Sequence changes in a minibinder against a bacterial peptidylprolyl isomerase

Target, a bacterial peptidylprolyl isomerase: MSQVRASHILLMYKGSMRSTATRSKDEALQQITDLKSQIDSGADFADLARKHSDCPSSRSGGDLGSFGKGQMVKPFEDATYSMEVGHTSGIVETDFGYHLIQRTG

Starting binder: DEEERRDRETLFRVFSKYPRRRVLRFIRRAIREAESEEDRRDLEFLRELAREISDNAWEFFAMSVAVRRPRLAKYFRPYAQ

Here is the predicted structure of the unmutated complex.
């Protein structure tokens, strides 16, 4: 049973699943794209997660801990398993909204 | 379509509302009452996933269950109130 570990930043938008966000989908895409650019320029992933993520894991710098196949929504799972430890994904969309994912294990 | 949306909402509500131990109890009951062998196998797999997931990921896991396994919603409807 192969486990991975990841942190993420989630930006929800009006109409995404369980969202109370007022930002539009286009606004969320712009904002997550800006966050990706900041990370690529050296910003700390956990600090950005604490400040911006709509997920409760924001309190832990976006840390979701370890998980295996079948436990997360498919686009999230696929992105995490396809990247190397230490890397941050491109923008991943799920029914929740837009994610940046950093594989930490 | 509309029924699937209700099924997803049912699953998310139950898995988000109750602590892990209560959800595991609901799954064990669902296994005993499974209407088919396919359902029973899926519920046993769900039980294992629910036992193993970290606390930090529980809400995100609950959404995964709702999105990936709407067919199982019928076993959790009594708890969705």
């Amino acid at each position: 049973m192969s486990q991975v570990r990841a942190s993420h930043i989630l930006l929800m938008y009006k109409g995404s699943m369980r969202s109370t966000a007022t930002r539009s989908k286009d606004e969320a895409l712009q904002q997550i794209t800006d966050l990706k650019s900041q990370i690529d320029s050296g910003a700390d992933f956990a600090d950005l997660a604490r400040k911006h993520s709509d997920c409760p894991s924001s309190r832990s710098g976006g840390d979701l801990g370890s998980f295996g196949k079948g436990q997360m929504v498919k686009p999230f799972e696929d992105a995490t398993y396809s990247m190397e430890v230490g890397h941050t994904s491109g923008i991943v969309e799920t029914d929740f909204g837009y994610h940046l994912i950093q594989r930490t294990g | 379509d509309e029924e699937e949306r209700r099924d997803r909402e049912t699953l998310f509500r139950v898995f988000s509302k109750y602590p892990r131990r209560r959800v595991l109890r609901f799954i064990r009951r669902a296994i005993r009452e499974a209407e088919s062998e396919e359902d029973r196998r899926d519920l046993e797999f769900l039980r294992e996933l629910a036992r193993e997931i970290s606390d930090n990921a529980w809400e995100f896991f609950a959404m995964s269950v709702a999105v990936r396994r709407p067919r199982l919603a019928k076993y959790f409807r009594p708890y969705a109130q």

All structures, and the effect of each sequence change on binding, were computed rather than measured.

1. The first mutant was F12Y/E59D. In the starting binder, F12 in helix 1 lay against the target's R18, and E59 in helix 4 against the target's P56. Predicted binding was improved, making this mutant the current lead. The added hydroxyl at 12 and the shorter acid at 59 left both contacts in place, so the contacts did not explain the gain or assign it to either replacement.

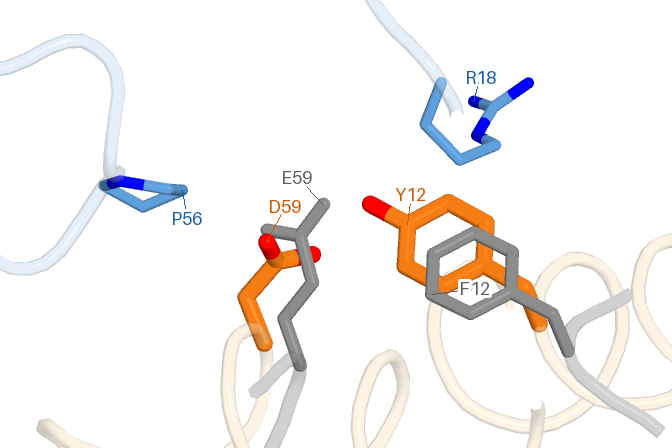
F12Y/E59D beside target R18 and P56, with old side chains in gray, new ones in orange and target residues in blue. The close-ups each come from a single predicted structure, whose polar contacts are dashed; some don't hold up in repeat predictions, and the text doesn't count them.

2. R68H replaced a helix 4 arginine that touched the target's G70, hydrogen-bonded to its M72 backbone and formed a salt bridge with its E77. The result was a large predicted loss. Histidine instead met target V73 and bonded to the K74 backbone. A short, polar ring may have suited this site less well than a long, flexible chain.

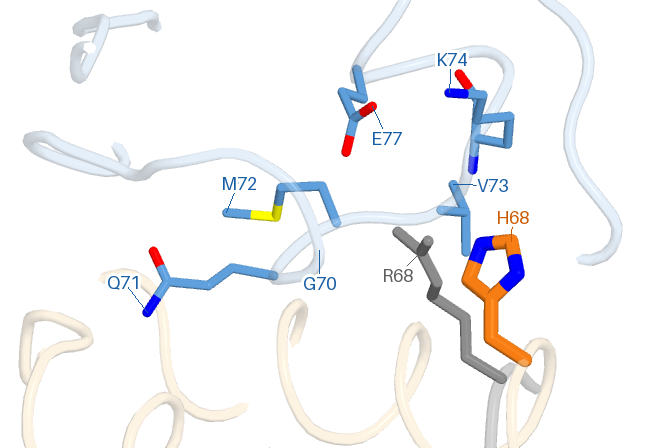
R68H with target residues G70 to K74 and E77.

3. M63F/R68Q changed the same arginine along with M63, a helix 4 residue resting on the target's M12 and F96. The pair was predicted to diminish binding. F63 kept both partners and added target R18, while Q68 touched V73 and bonded to the M72 and K74 backbones but lost G70 and E77. Either the rigid ring or the neutral amide could have been responsible.

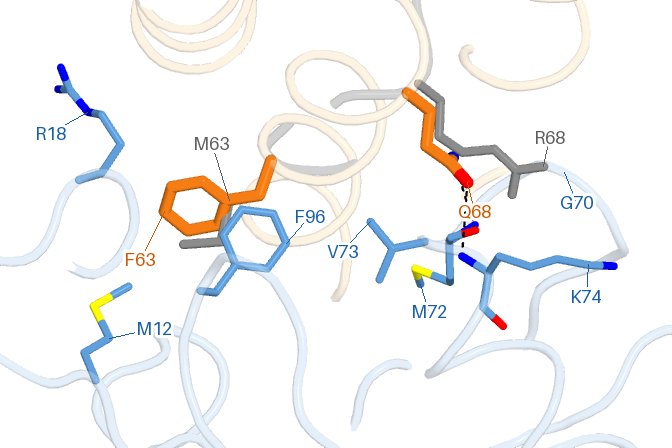
M63F/R68Q among target residues including M12, R18, M72, K74 and F96.

4. N56H altered an asparagine early in helix 4 that hydrogen-bonded to the target's S60 and leaned on its L64. Predicted binding was greatly reduced. Histidine still touched S60 but lost the hydrogen bond and the L64 contact, suggesting that the ring fitted poorly where the compact amide had sat.

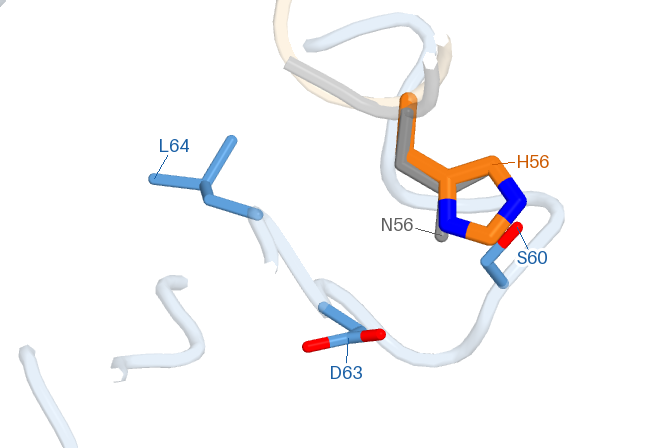
N56H near target S60, D63 and L64.

5. L49Y/S64H enlarged two residues. L49 in helix 3 covered the target's G70 and Q71, with a backbone hydrogen bond to Q71, while S64 in helix 4 sat against the target's M72 and V73 and bonded to the V73 backbone. Predicted binding fell sharply, and the binder could no longer be placed reliably. One or both rings probably crowded this closely fitted target loop.

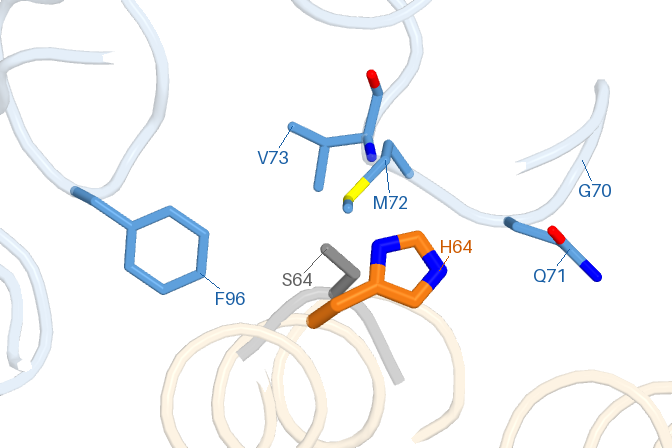
S64H beside target G70 to V73 and F96.

6. L49N/R68H made the leucine over target G70 and Q71 polar and again replaced the arginine paired with target E77. A predicted loss followed. N49 touched and hydrogen-bonded to Q71 but left G70, and H68 contacted M72 and V73 and bonded to the M72 and K74 backbones. The loss was milder than with R68H alone, so L49N may have partly compensated, although it was never examined by itself.

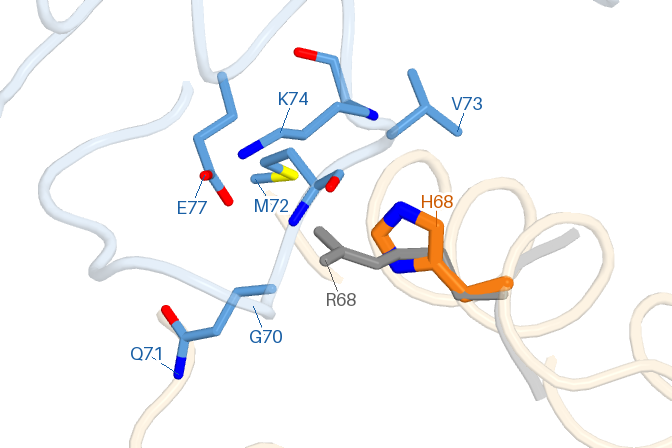
R68H against target G70 to K74 and E77.

7. R69Y changed a loop residue just beyond helix 4 that hydrogen-bonded to the backbone of the target's G70. This replacement was predicted to boost binding and joined F12Y/E59D in the current lead. Tyrosine preserved the bond, and neighboring R68 gained a contact with target V73. The benefit may have been indirect, with the ring helping to seat the end of the helix.

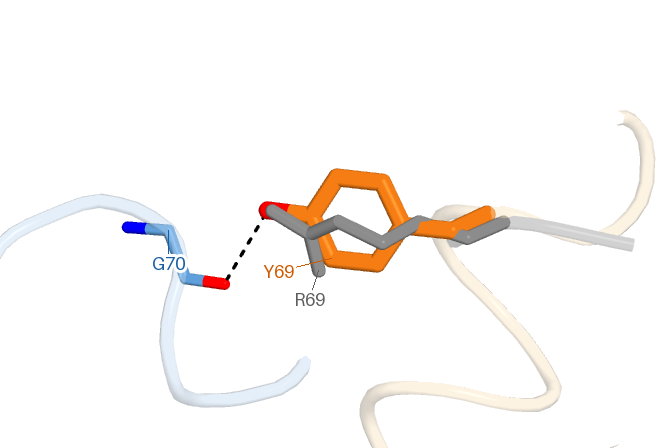
R69Y next to target G70.

8. S54M/D59E replaced S54, in the loop before helix 4, which hydrogen-bonded to the backbone of the target's L64, and restored the original glutamate against the target's P56. The predicted loss was large, and no dependable bound arrangement emerged. Because the starting binder had accommodated E59, suspicion fell on methionine, which is bulkier than serine and lacks its hydroxyl, but its effect was not isolated.

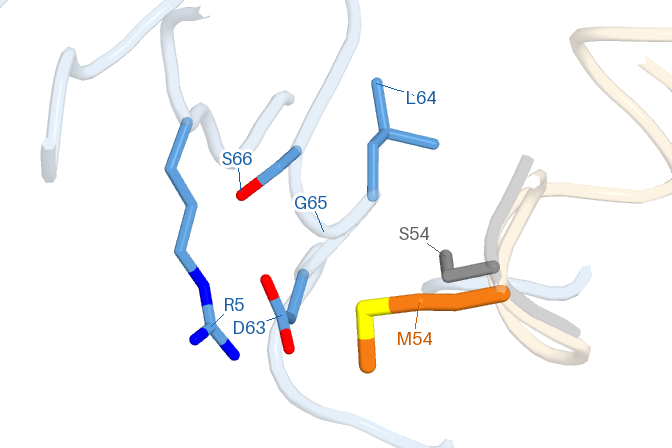
S54M near target R5 and D63 to S66.

9. N56A trimmed an asparagine that, in the current lead, only grazed the target's S57, S60, D63 and L64. Predicted binding dropped steeply. Alanine remained near all but S60, while farther away binder R68 lost target V73 and binder Y69 lost its bond to target G70. Since both a larger and a smaller residue had fared badly, asparagine may have helped position helix 4, perhaps by stabilizing its first turn.

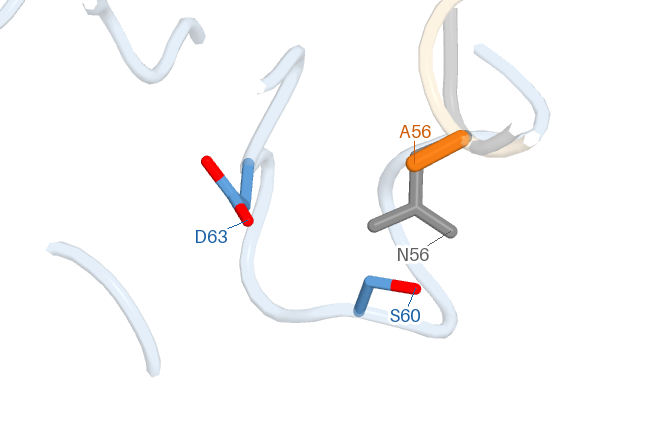
N56A near target S60 and D63.

10. F60H changed the helix 4 phenylalanine nestled among the target's H8, L64, M72, F76 and H99. It was predicted to diminish binding greatly. Histidine kept M72 and F76 and met V73, bonding to its backbone, but left H8, L64 and H99. Binder Y12, D59 and M63 gained interactions with target R18, while binder S64 lost its bond to target V73. The largely hydrophobic pocket apparently favored a nonpolar ring, and new polar contacts did not compensate.

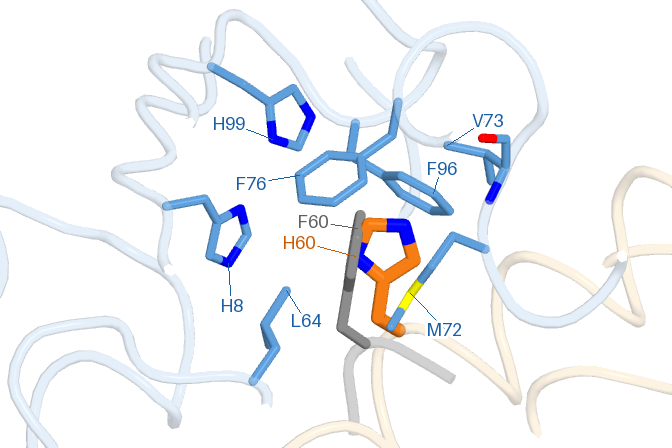
F60H among target H8, L64, M72, V73, F76, F96 and H99.

11. E52N removed a negative charge from a helix 3 position that just brushed the target's Q3 and Q71. A predicted gain resulted, and the replacement was carried into the current lead. Asparagine retained only a faint contact with Q71, so the contacts offered no clear explanation.

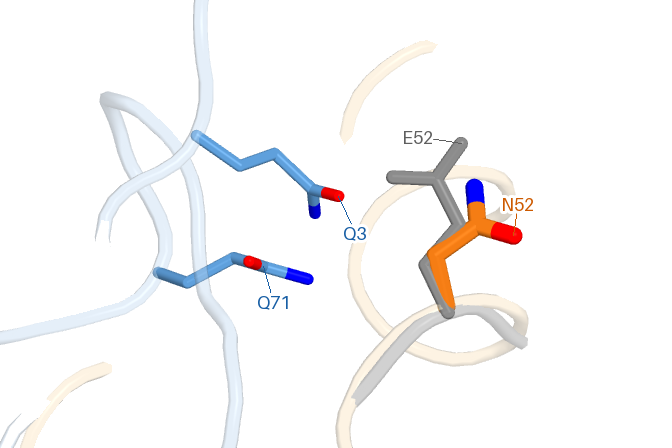
E52N near target Q3 and Q71.

12. F61D put an acid in place of a helix 4 ring that lay against the target's Q71. Predicted binding was severely reduced, leaving the binder's position uncertain. Aspartate could not offer the same broad nonpolar surface, and burying its charge was probably costly.

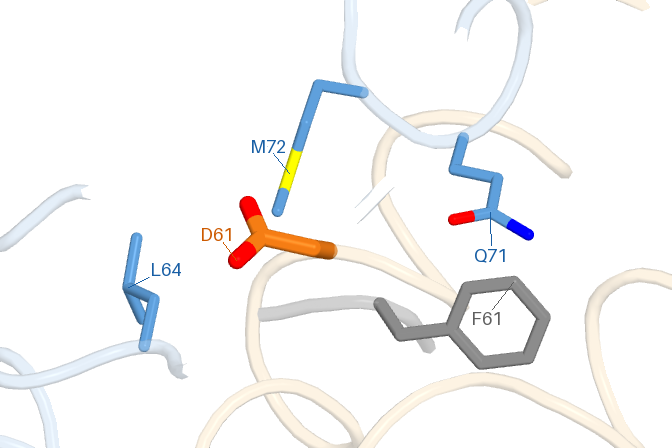
F61D with target L64, Q71 and M72.

13. F60L/F61Q removed both adjacent rings, one from the target pocket around L64 and F76 and the other from the target's Q71. This too brought a large predicted loss. L60 touched L64, M72, F76 and F96 but neither H8 nor H99, and Q61 hydrogen-bonded to Q71. Binder F45 and L49 both lost target G70. The result was consistent with a preference for aromatic bulk at both positions, though it did not separate them.

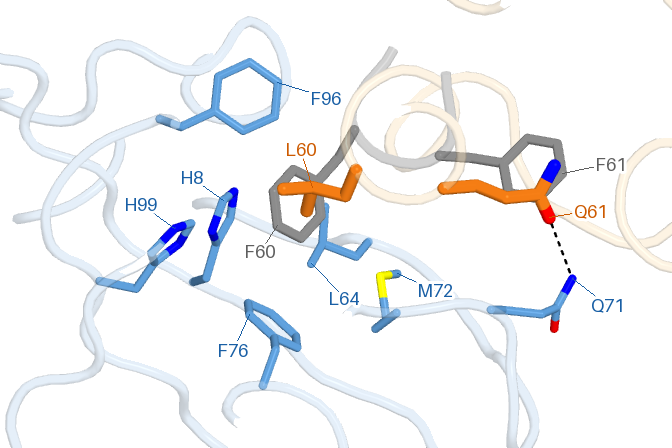
F60L/F61Q with target H8, L64, Q71, M72, F76, F96 and H99.

14. Y12Q exchanged the helix 1 tyrosine lying against the target's R18 for a flexible amide. Predicted binding was essentially unchanged, and the current lead kept tyrosine. Glutamine still touched R18, now joined by binder M63, although binder F45 lost target G70. This contact did not seem to need an aromatic ring.

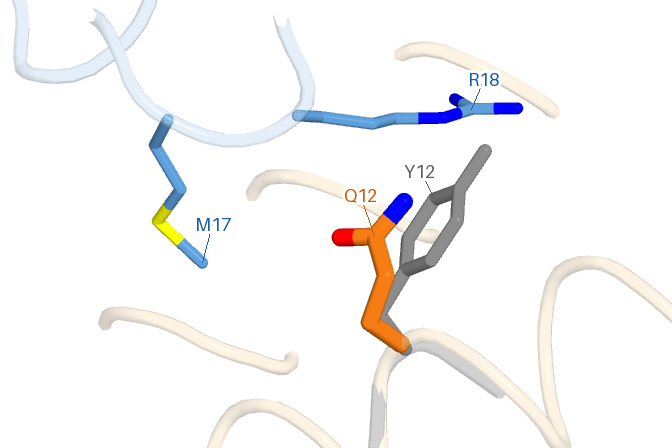
Y12Q beside target M17 and R18.

15. V67M lengthened a helix 4 valine set among the target's M17, V73 and F96. The replacement was predicted to diminish binding substantially. Methionine kept V73 and reached D95 but left M17 and F96, and binder F45 and Y69 both lost their interactions with target G70. A compact, branched side chain probably filled this space better than a longer one of similar hydrophobicity.

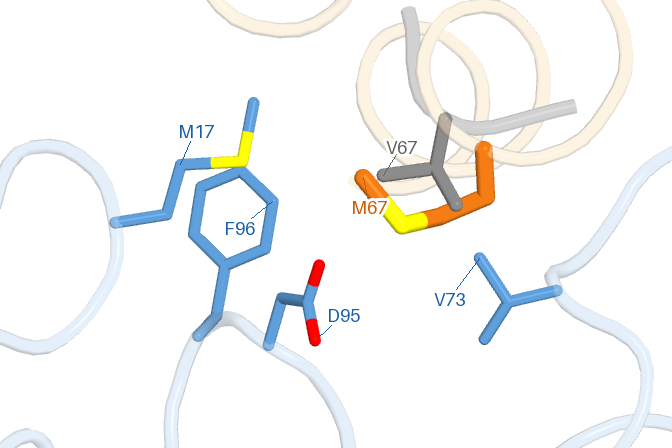
V67M among target M17, V73, D95 and F96.

16. R8E reversed the charge of a helix 1 arginine that touched the target's M17 and formed a salt bridge with its D95. There was no appreciable predicted gain or loss, and R8 was retained. Glutamate kept the M17 contact without the salt bridge, suggesting that the ion pair contributed little.

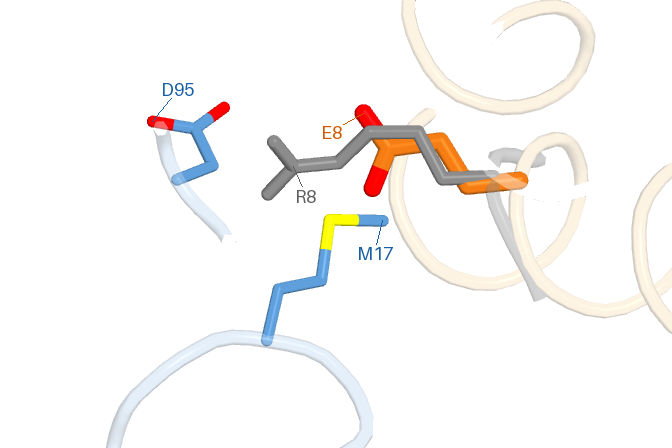
R8E near target M17 and D95.

17. R68L made nonpolar the arginine that now touched the target's G70 and V73, bonded to its M72 backbone and paired with its E77. Predicted binding stayed about the same, and the current lead kept arginine. Leucine held only V73, while binder F60 gained target F96 and binder F45 lost target G70. The salt bridge was therefore apparently dispensable in this background. Leucine may have mimicked arginine's hydrocarbon stem better than histidine or glutamine had, although those were tried in an earlier lead.

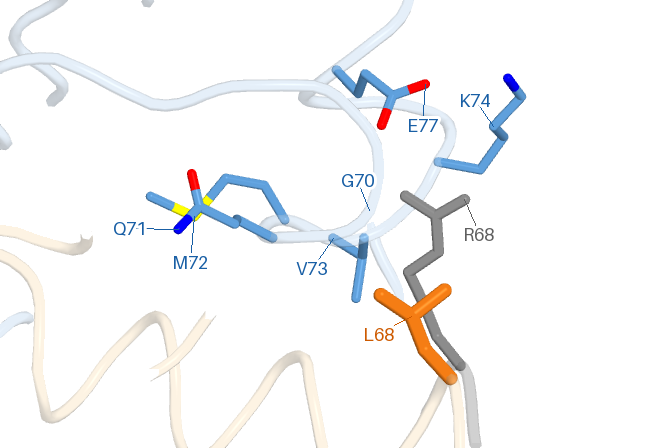
R68L with target G70 to K74 and E77.

18. L49A/S64Q shortened the leucine over the target's G70 and Q71 and lengthened the serine against its M72 and V73. Predicted binding was greatly reduced. A49 touched only Q71, and Q64 kept the contact and backbone bond with V73 but lost M72. Binder F61, V67 and R68 also lost target Q71, V73 and G70, respectively. The longer side chain may have displaced helix 4, but lost leucine packing could also have contributed.

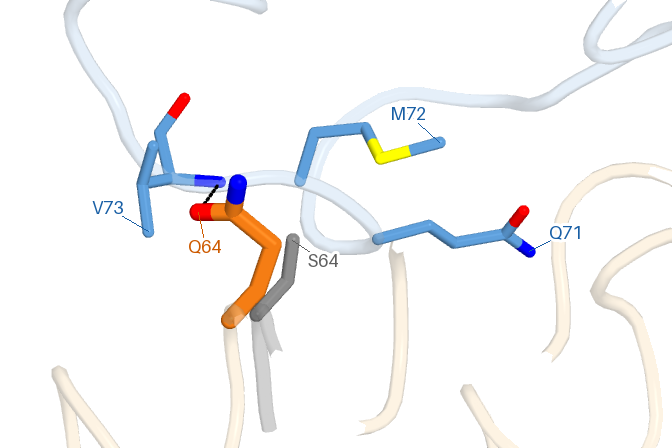
S64Q beside target Q71, M72 and V73.

The best design was the lead from mutant 11, carrying F12Y/E52N/E59D/R69Y. Its interface was modelled with confidence, and its predicted binding was much improved over the starting binder.

Final binder: DEEERRDRETLYRVFSKYPRRRVLRFIRRAIREAESEEDRRDLEFLRELARNISDNAWDFFAMSVAVRYPRLAKYFRPYAQ

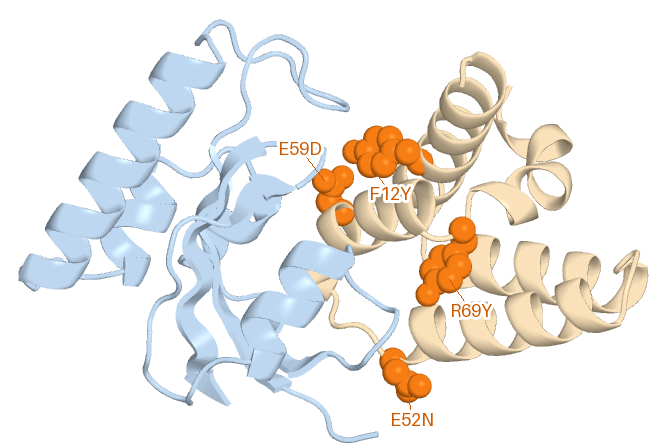
The whole final complex, with the target in pale blue, the binder in pale orange and the side chains that differ from the start as orange spheres.

Against this target, the predictions favor an interface carried by binder helix 4. They call for phenylalanine at 60 in the pocket of target H8, L64, M72, F76 and H99, another broad nonpolar ring at 61 against target Q71, and a compact valine at 67 among target M17, V73 and F96. Asparagine is preferred at 56. Small serines at 54 and 64, bonded to the target backbone, and leucine at 49 over target G70 and Q71 appear worth keeping, although they were changed only in pairs.

The predicted gains came from around this core, through N52, Y69 and the Y12/D59 pair. Position 68 accepts arginine or leucine, and positions 8 and 12 tolerate some change, so the salt bridges to target D95 and E77 seem optional. The predictions argue against polar residues at 60 and 61, histidine at 68, either histidine or alanine at 56, and longer side chains at 67 and probably at 54 and 64.